Mutating a minibinder against a bacterial tyrosine phosphatase domain

The target is a tyrosine specific protein phosphatases domain-containing protein from Oscillospiraceae.

Target sequence: MSQLPRSIHLTGVTNARELGGIPAAGGRKVRNGLLLRTGALCDGTADDLRRLEQVYHLAWVADFRTLKEAMARPDPPSHGTSFYHLLVIDESRSDMGAATGSVASHGWSADSEAMVGMARRNVFGPEAYCELLFTAWGLESYRAFFDLALKNDGEHALLFHCSAGKDRTGIGGVLLLSALGAEREAAVADYVLTNEYVAHDIARVEEYARTHYPQEAEALLPAIRSTVGVAQVTMDRMLDEIDARYGSMDAFLAGPMGLNSRKLERLRAIYLE

Starting binder: MKIRFVDNNGPDQVLFLAENSSGRVFPVSLRKLDSGNVRVYILKRKRGSVIYEAHWFEAKDLDEALEIVREFLESQ

Structure prediction before any mutation:
Amino acid sequence: MSQLPRSIHLTGVTNARELGGIPAAGGRKVRNGLLLRTGALCDGTADDLRRLEQVYHLAWVADFRTLKEAMARPDPPSHGTSFYHLLVIDESRSDMGAATGSVASHGWSADSEAMVGMARRNVFGPEAYCELLFTAWGLESYRAFFDLALKNDGEHALLFHCSAGKDRTGIGGVLLLSALGAEREAAVADYVLTNEYVAHDIARVEEYARTHYPQEAEALLPAIRSTVGVAQVTMDRMLDEIDARYGSMDAFLAGPMGLNSRKLERLRAIYLE
Amino acid sequence: MKIRFVDNNGPDQVLFLAENSSGRVFPVSLRKLDSGNVRVYILKRKRGSVIYEAHWFEAKDLDEALEIVREFLESQ
């Protein structure tokens, strides 16, 4: 665990890492200590919370979880930290909403039967991120995420998360890295790094499926991987659709995300070195 | 304040929607801590958006927790 790239060394918080060190615009790299991405914070240890407060000077938390997820497992308070919920999934109107609601009371993959059920329904198939991002809620929430990032004075961490820190958080990470001028390959590499962070959870659910559903398990493995972890094709599909709808990532960032040239330059001044 | 849709989430947590005198609705979570204190978690929606701000308080018991919720809602 401590050998995984860019770990921020939290023991109760899954998938916990920073974007610092990733190559970005103009031969620069993302500054360390300012952009943290994680799973839900509710199981953070006292040492985890102290580390966020004292090492990273945590000032902002962007929580992409639904209200049901957040209410069932609230983030713990932290001194000097402002907490925002940026609702991406409308629980009342989607298969993803129903699925996230069904596991809101515990960690994302804690219920292996629920994960297999989602895999059977292909809830997190290749189109899942397009269905998430290109909604009024998705566009509004990621725009607000950039507005929040622009508040930073360069001295405090912004932490962003969802339940497992993989999908809603992964989209936020890729969009933010793209705005900072990281190459698509580098942004997608950070996205797929989740699979190293949750490798044991993936293996556990795969073994559960083989034990309990031996006739269908092998056919389900790709969907189990994209449900418990992530699949690069899902992110590539979303990035290709951004290009198709808007002509380029730059156009998407400037339009729906509201990052005019002044804001983009300010964002890079804050987060690149 | 009006309280609606009370849901018990295990033995130590209750969730509900609270409405102030202006009709504004706030999701609330109250959780009993190991210390015996009650952690108050109130979500305030930014008008016209899908964005909520989280507000935290700590109370010595449920009665104080509910008074904190009432005072917060009416200050809004």
């Amino acid at each position: 665990m401590s050998q995984l790239p860019r770990s921020i060394h939290l023991t109760g918080v899954t998938n916990a890492r920073e974007l610092g060190g990733i190559p970005a615009a103009g031969g620069r790299k993302v500054r360390n200590g300012l952009l943290l991405r994680t799973g839900a914070l509710c199981d953070g240890t006292a040492d985890d919370l102290r580390r966020l407060e004292q090492v990273y000077h945590l000032a902002w938390v962007a929580d992409f979880r639904t209200l049901k997820e957040a209410m069932a497992r609230p983030d713990p308070p932290s001194h000097g930290t402002s907490f925002y919920h940026l609702l991406v999934i409308d629980e009342s109107r989607s298969d993803m909403g129903a699925a996230t609601g069904s596991v809101a009371s515990h960690g994302w993959s804690a219920d292996s039967e629920a994960m297999v059920g989602m895999a059977r329904r292909n809830v997190f198939g290749p189109e899942a991120y397009c269905e998430l991002l290109f909604t009024a809620w998705g566009l509004e929430s990621y725009r607000a995420f950039f507005d929040l990032a622009l508040k930073n004075d360069g001295e405090h961490a912004l932490l962003f998360h969802c339940s497992a820190g993989k999908d809603r958080t992964g989209i936020g990470g890729v969009l933010l890295l793209s705005a900072l001028g990281a190459e698509r390959e580098a942004a997608v590499a950070d996205y797929v790094l989740t699979n190293e962070y949750v490798a044991h959870d993936i293996a556990r659910v795969e073994e559960y499926a083989r034990t309990h559903y031996p006739q269908e398990a092998e056919a389900l493995l790709p969907a189990i991987r994209s449900t418990v972890g992530v699949a690069q094709v899902t992110m590539d599909r979303m990035l290709d659709e951004i290009d198709a709808r808007y002509g380029s990532m730059d156009a998407f960032l400037a339009g729906p995300m509201g990052l005019n040239s002044r804001k983009l330059e300010r964002l890079r001044a804050i987060y690149l070195e | 304040m009006k309280i609606r849709f009370v849901d018990n989430n295990g033995p130590d947590q209750v969730l509900f929607l609270a409405e102030n005198s202006s009709g504004r609705v706030f999701p609330v979570s109250l959780r009993k801590l190991d210390s015996g204190n009650v952690r108050v978690y109130i979500l305030k929606r930014k008008r016209g958006s899908v964005i909520y701000e989280a507000h935290w308080f700590e109370a010595k018991d449920l009665d104080e927790a509910l008074e904190i919720v009432r005072e917060f809602l009416e200050s809004q």

Every structure and outcome here is computed, not measured in an assay.

With Y41E, the binder is predicted to bind far less tightly. Tyr41, on binder strand 4, rests against target Met71 and Pro74 and hydrogen-bonds to His85. Glutamate only grazes Pro74 and His85, and its charge probably suits this partly nonpolar patch poorly. The starting binder remains the working design.

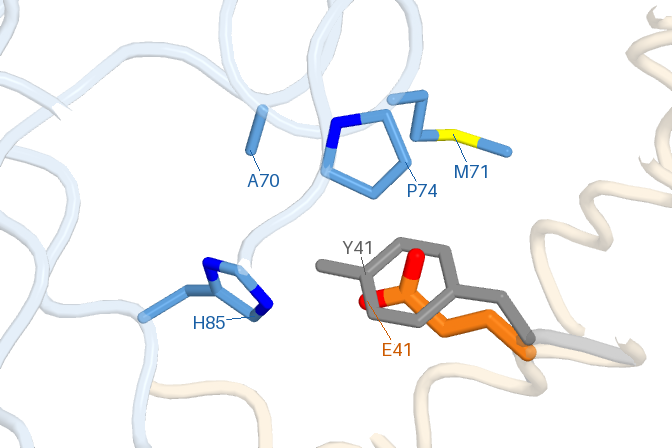
Y41E beside target Met71, Pro74 and His85, with the old side chain gray, the new one orange and target residues blue. Dashes in these pictures mark polar contacts in a single prediction; only those that persist from model to model count as bonds in the text.

E53K against the working design: the predicted advantage goes to the variant. On binder strand 5, glutamate hardly reaches target Phe83 and Tyr84, whereas lysine lies against Tyr84, plausibly using its long hydrocarbon stem. E53K is carried forward.

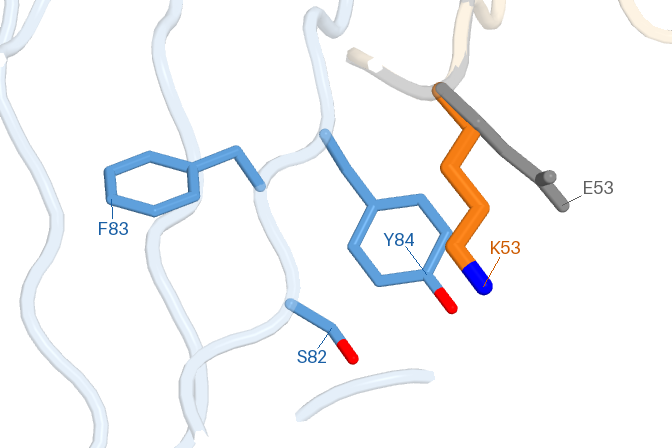
E53K beside target Ser82, Phe83 and Tyr84.

Variant L15V+V28Y+R39Q+L43W behaves as a badly compromised binder in the model and is dropped. Trp43, on binder strand 4, extends leucine's contacts to target Leu67, Ala70 and Pro74, but binder Tyr41 loses its hydrogen bond to target His85. The other mutated positions keep their partners. Crowding is possible, though no mutation is isolated.

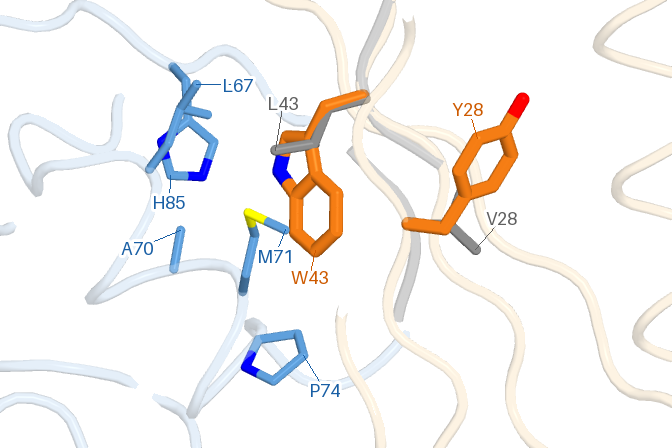
L43W and V28Y with target Leu67, Ala70, Met71, Pro74 and His85.

From what the model says, Y41R likely diminishes binding. Arginine preserves the contact with target Pro74 and the hydrogen bond to His85, but gives up Met71, as does binder Gln13. Its length may replace part of what the ring supplies. Tyrosine stays.

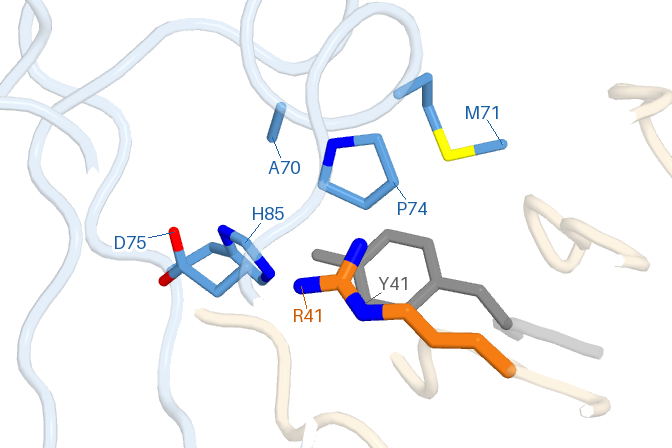
Y41R among target Met71, Pro74, Asp75 and His85.

With Y41V+Y52L+K53I, predicted binding is much weaker, and the working design stands. On binder strand 5, Leu52 still meets target Leu67 and Leu87, and Ile53 still meets Tyr84. The short Val41 loses target Pro74 and His85, making it the likeliest cause.

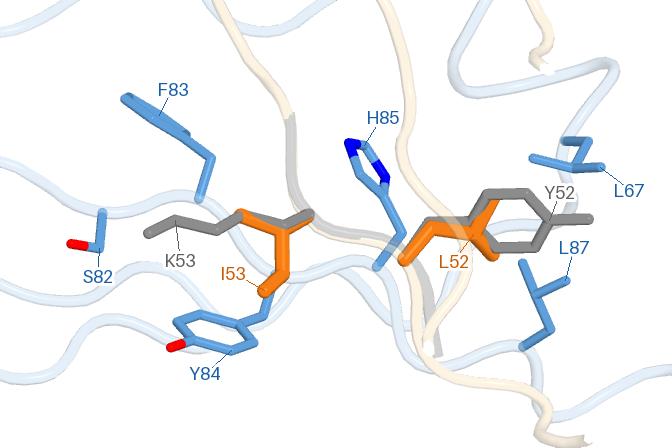
Y52L and K53I with target Leu67, Tyr84, His85 and Leu87.

Comparing V50N+W56Y+L73I with the working design, predicted binding favors the variant. In the binder loop before strand 5, Asn50 keeps valine's backbone pairing with target Leu87 and gives up Glu140, while adding hydrogen bonds to Ser141 and the backbones of Leu87 and Trp137. Binder Tyr56 retains tryptophan's partners and bonds to the target Asp75 backbone. Binder Ile73, in the helix, makes no steady contact. The new polar bonds may share the credit, and all three mutations are kept.

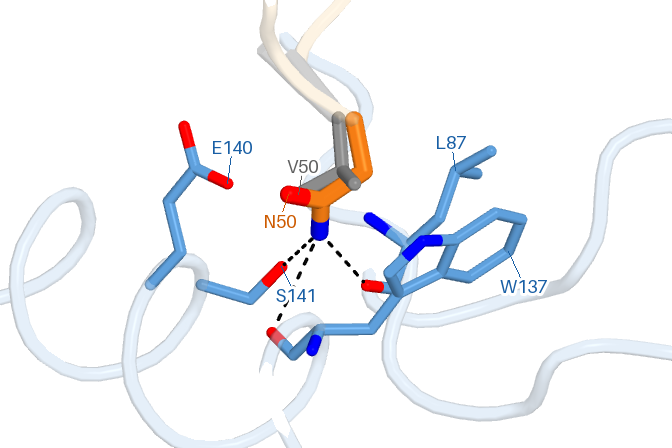
V50N beside target Leu87, Trp137, Glu140 and Ser141.

Variant Y41G+Y52M+K53R+A54L is modelled as a much poorer binder and is set aside. Gly41 has no side chain to reach target Pro74 or His85, and binder Met52 loses tyrosine's contact with target Leu87. These losses apparently outweigh a hydrogen bond from binder Arg53 to target Ser82 and a contact from binder Leu54 to target Phe83.

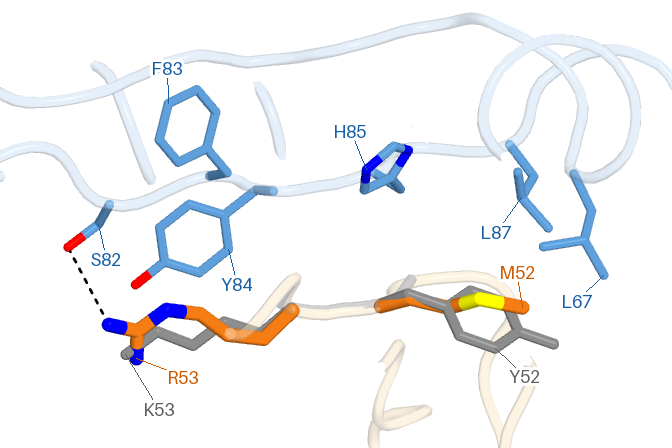
Y52M and K53R with target Leu67, Ser82, Tyr84, His85 and Leu87.

The model suggests that R4E+L15E+S49T+N50P has little effect on binding, so it is not adopted. Binder Pro50 lacks asparagine's extra hydrogen bonds but keeps the backbone pairing with target Leu87 and sits against Trp137 and Glu140. Binder Glu15 touches target Met71 and Ala72, while binder positions 4 and 49 remain peripheral. Asparagine's bonds may be replaceable, or the other mutations may compensate.

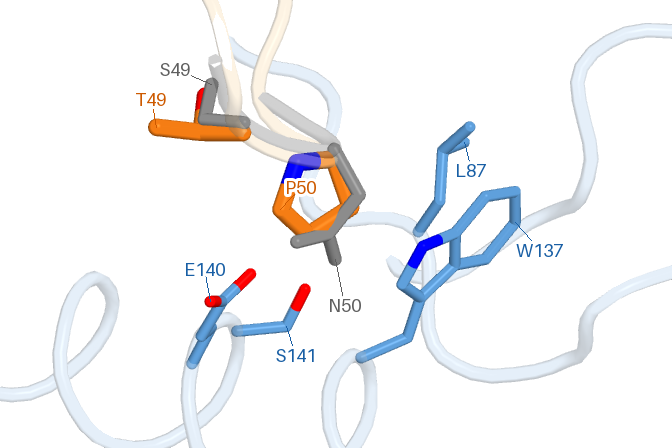
N50P and S49T near target Leu87, Trp137, Glu140 and Ser141.

With Q13F+F16D+R31H+A54K, the modelled binder holds the target far less tightly, and the set is discarded. On binder strand 2, Phe13 cannot make glutamine's hydrogen bonds to the target Met71 and Ala72 backbone. Binder Lys54 reaches the target Asp75 backbone, but binder Tyr56 loses its bond there. Asp16 and His31 make no steady target contact, though replacing a strand phenylalanine with aspartate could unsettle the binder's fold.

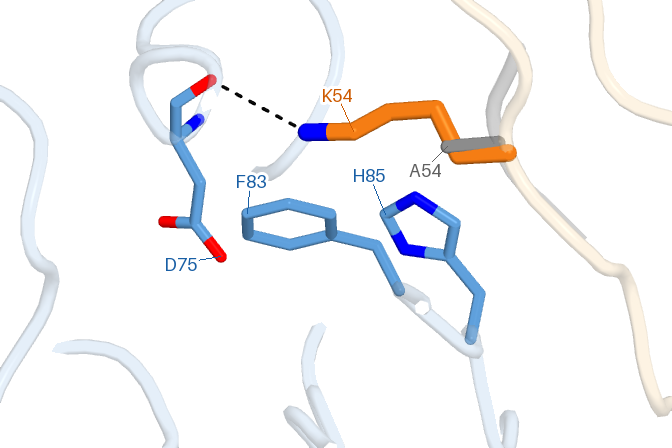
A54K beside target Asp75, Phe83 and His85.

L15E versus the working design is a predicted tie. Glutamate on binder strand 2 lies against target Met71 as leucine does, and binder Ser29 gains a hydrogen bond to that residue's backbone. The position seems not to need a fully nonpolar side chain. Leucine stays.

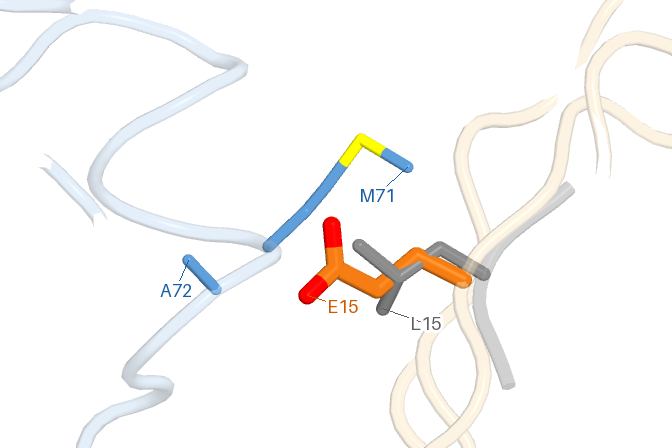
L15E beside target Met71 and Ala72.

Variant N9L+Q13W+N50K is predicted to be a severely weakened binder and is not kept. Binder Leu9 and Trp13 replace hydrogen bonds to the target backbone around Ala72 with nonpolar contact. Binder Lys50 loses the pairing with target Leu87 and the bond to Ser141. Both ends of the interface give up polar anchors, and either could explain the drop.

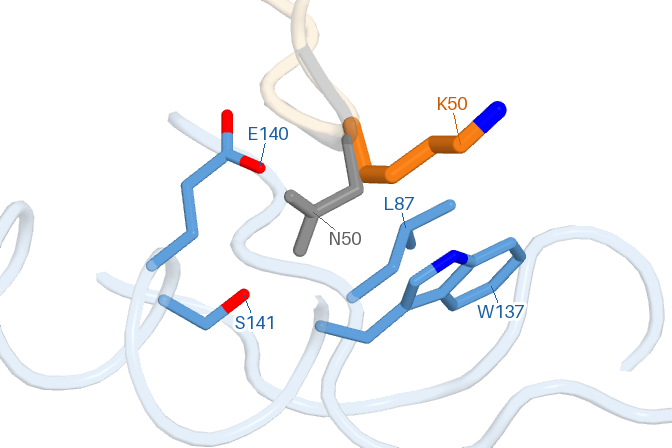
N50K beside target Leu87, Trp137, Glu140 and Ser141.

According to the model, P27E+L43I+K53P likely diminishes binding greatly, leaving the working design unchanged. Binder Ile43 shifts from target His85 to Leu67, while binder Glu27 still touches target Met71. Binder Pro53 keeps contact with target Tyr84, but proline lacks a backbone NH and may distort the strand that pairs with the target.

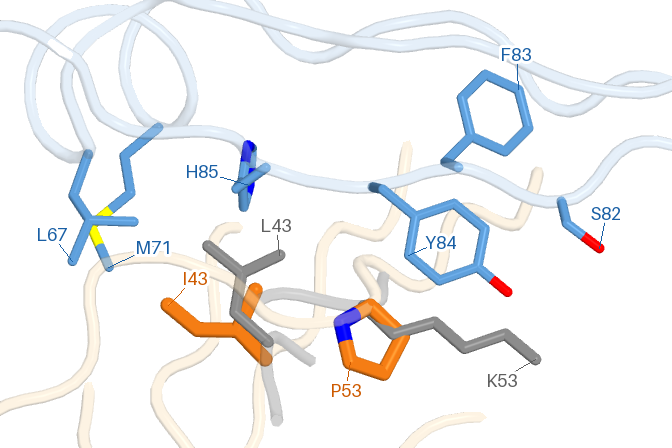
L43I and K53P with target Leu67, Met71, Tyr84 and His85.

With S22K, the binder is expected to bind about as tightly. Neither side chain at this binder loop position has a steady target partner, so the added charge probably has little to act on. Serine stays.

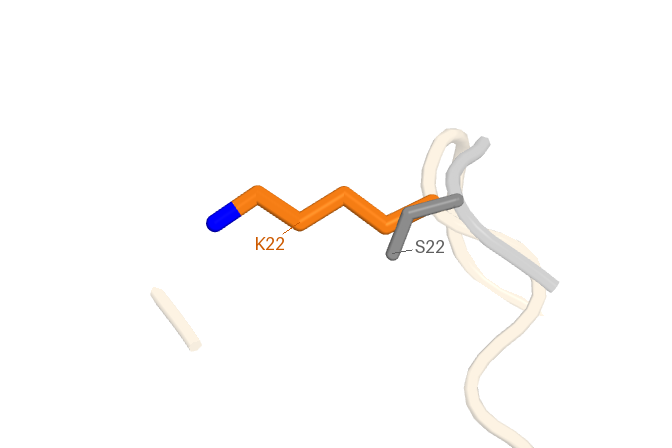
S22K, with no target residue close enough to be drawn.

L15E+S29T+Y41M+V69T against the working design: the variant has the predicted advantage. Thr29, on binder strand 3, hydrogen-bonds to the target Met71 backbone, which serine only brushes. Binder Met41 keeps target Pro74 without tyrosine's bond to His85, and binder Asn9 now reaches target Ser105. Binder Glu15 touches target Met71 and Ala72, and Thr69 in the binder helix has no steady partner. L15E alone ties, so the gain presumably needs at least one of the others. All four are carried forward.

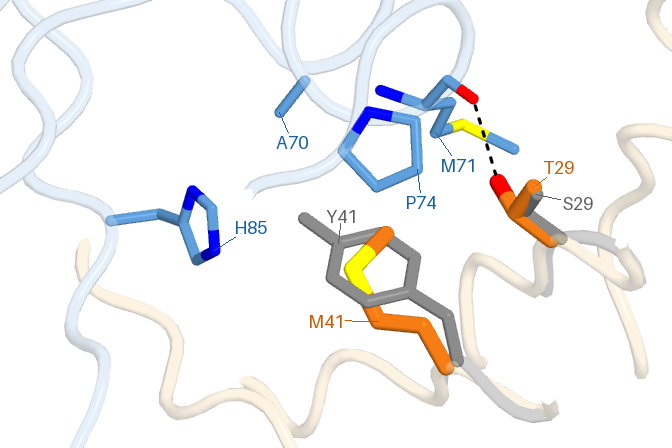
Y41M and S29T with target Ala70, Met71, Pro74 and His85.

Variant A54K behaves as a compromised binder in the prediction. Lysine keeps alanine's backbone pairing with target Phe83 and adds salt bridges to Asp63 and Asp75, but also comes close to target Arg65. Repulsion, or the cost of burying a charge, may outweigh those gains. Alanine stays.

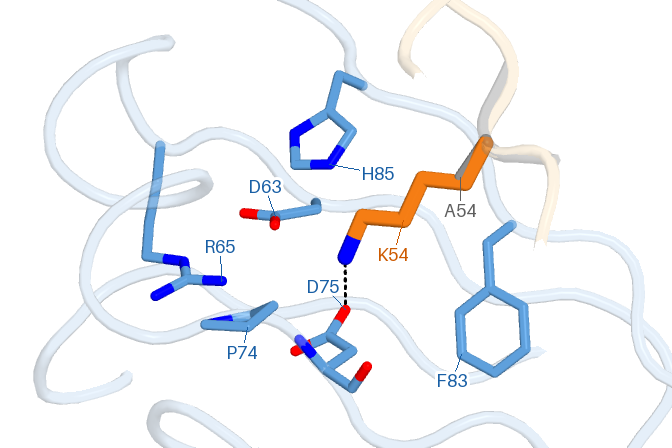
A54K among target Asp63, Arg65, Asp75, Phe83 and His85.

From what the model says, M41Q likely leaves binding about the same. Binder Gln41 keeps the contact with target Pro74 and adds a hydrogen bond to the Ala70 backbone. Given the earlier glutamate result, the site seems to tolerate polarity better than charge. Methionine stays.

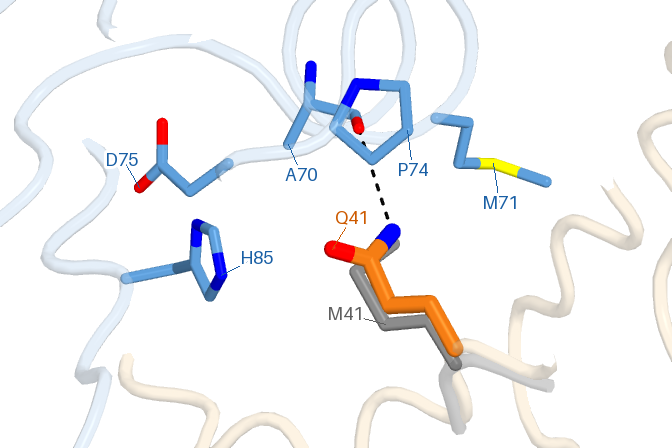
M41Q among target Ala70, Met71, Pro74 and His85.

With P27K+V28W+L43I, predicted binding falls sharply, and the mutations are dropped. On binder strand 3, Lys27 loses proline's contacts with target Leu67 and Met71, and Trp28 finds no steady partner. Binder Ile43 again trades target His85 for Leu67, and binder Asn9 loses its bonds to target Ala72 and Ser105. The blame cannot be divided among the three.

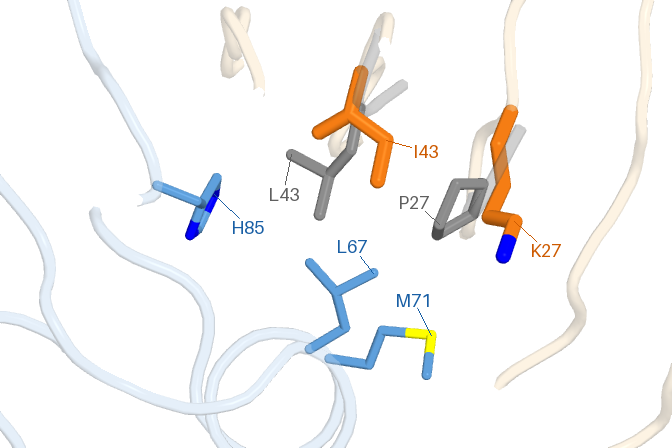
L43I and P27K with target Leu67, Met71 and His85.

The best design overall carries L15E+S29T+Y41M+V50N+E53K+W56Y+V69T+L73I. It has a confidently modelled interface and is predicted to bind far better than the starting binder.

Final binder: MKIRFVDNNGPDQVEFLAENSSGRVFPVTLRKLDSGNVRVMILKRKRGSNIYKAHYFEAKDLDEALEITREFIESQ

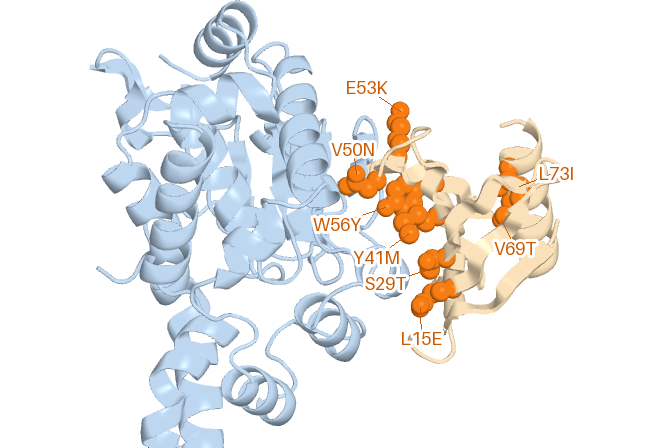
The final complex, with the target pale blue, the binder pale orange and side chains that differ from the start as orange spheres.

The predictions favor a binder whose backbone pairs with target Phe83, His85 and Leu87 through positions 54, 52 and 50. Along that stretch, they favor binder Ile51 against target Leu86 and Ala144, Tyr52 against Leu67 and Leu87, and lysine over glutamate at 53, beside Tyr84. Alanine at binder position 54 beats lysine despite the salt bridges on offer. The best design also has Asn50 bonding to target Ser141 and Tyr56 bonding to the Asp75 backbone, although neither is tested alone.

Facing target Pro74, binder position 41 fares best with an uncharged side chain long enough to reach it, such as methionine, glutamine or tyrosine. The target backbone at Met71 and Ala72 appears to suit hydrogen-bonding partners, here binder Asn9, Gln13 and Thr29, while position 15 accepts leucine or glutamate.

The predictions argue against a charge at binder position 41 or lysine at 54. Less certainly, because these mutations come only in groups, they disfavor very short side chains at 41, nonpolar replacements at 9 and 13, proline at 53, and replacing Pro27 or Leu43. Extra contacts alone do not reliably improve predicted binding.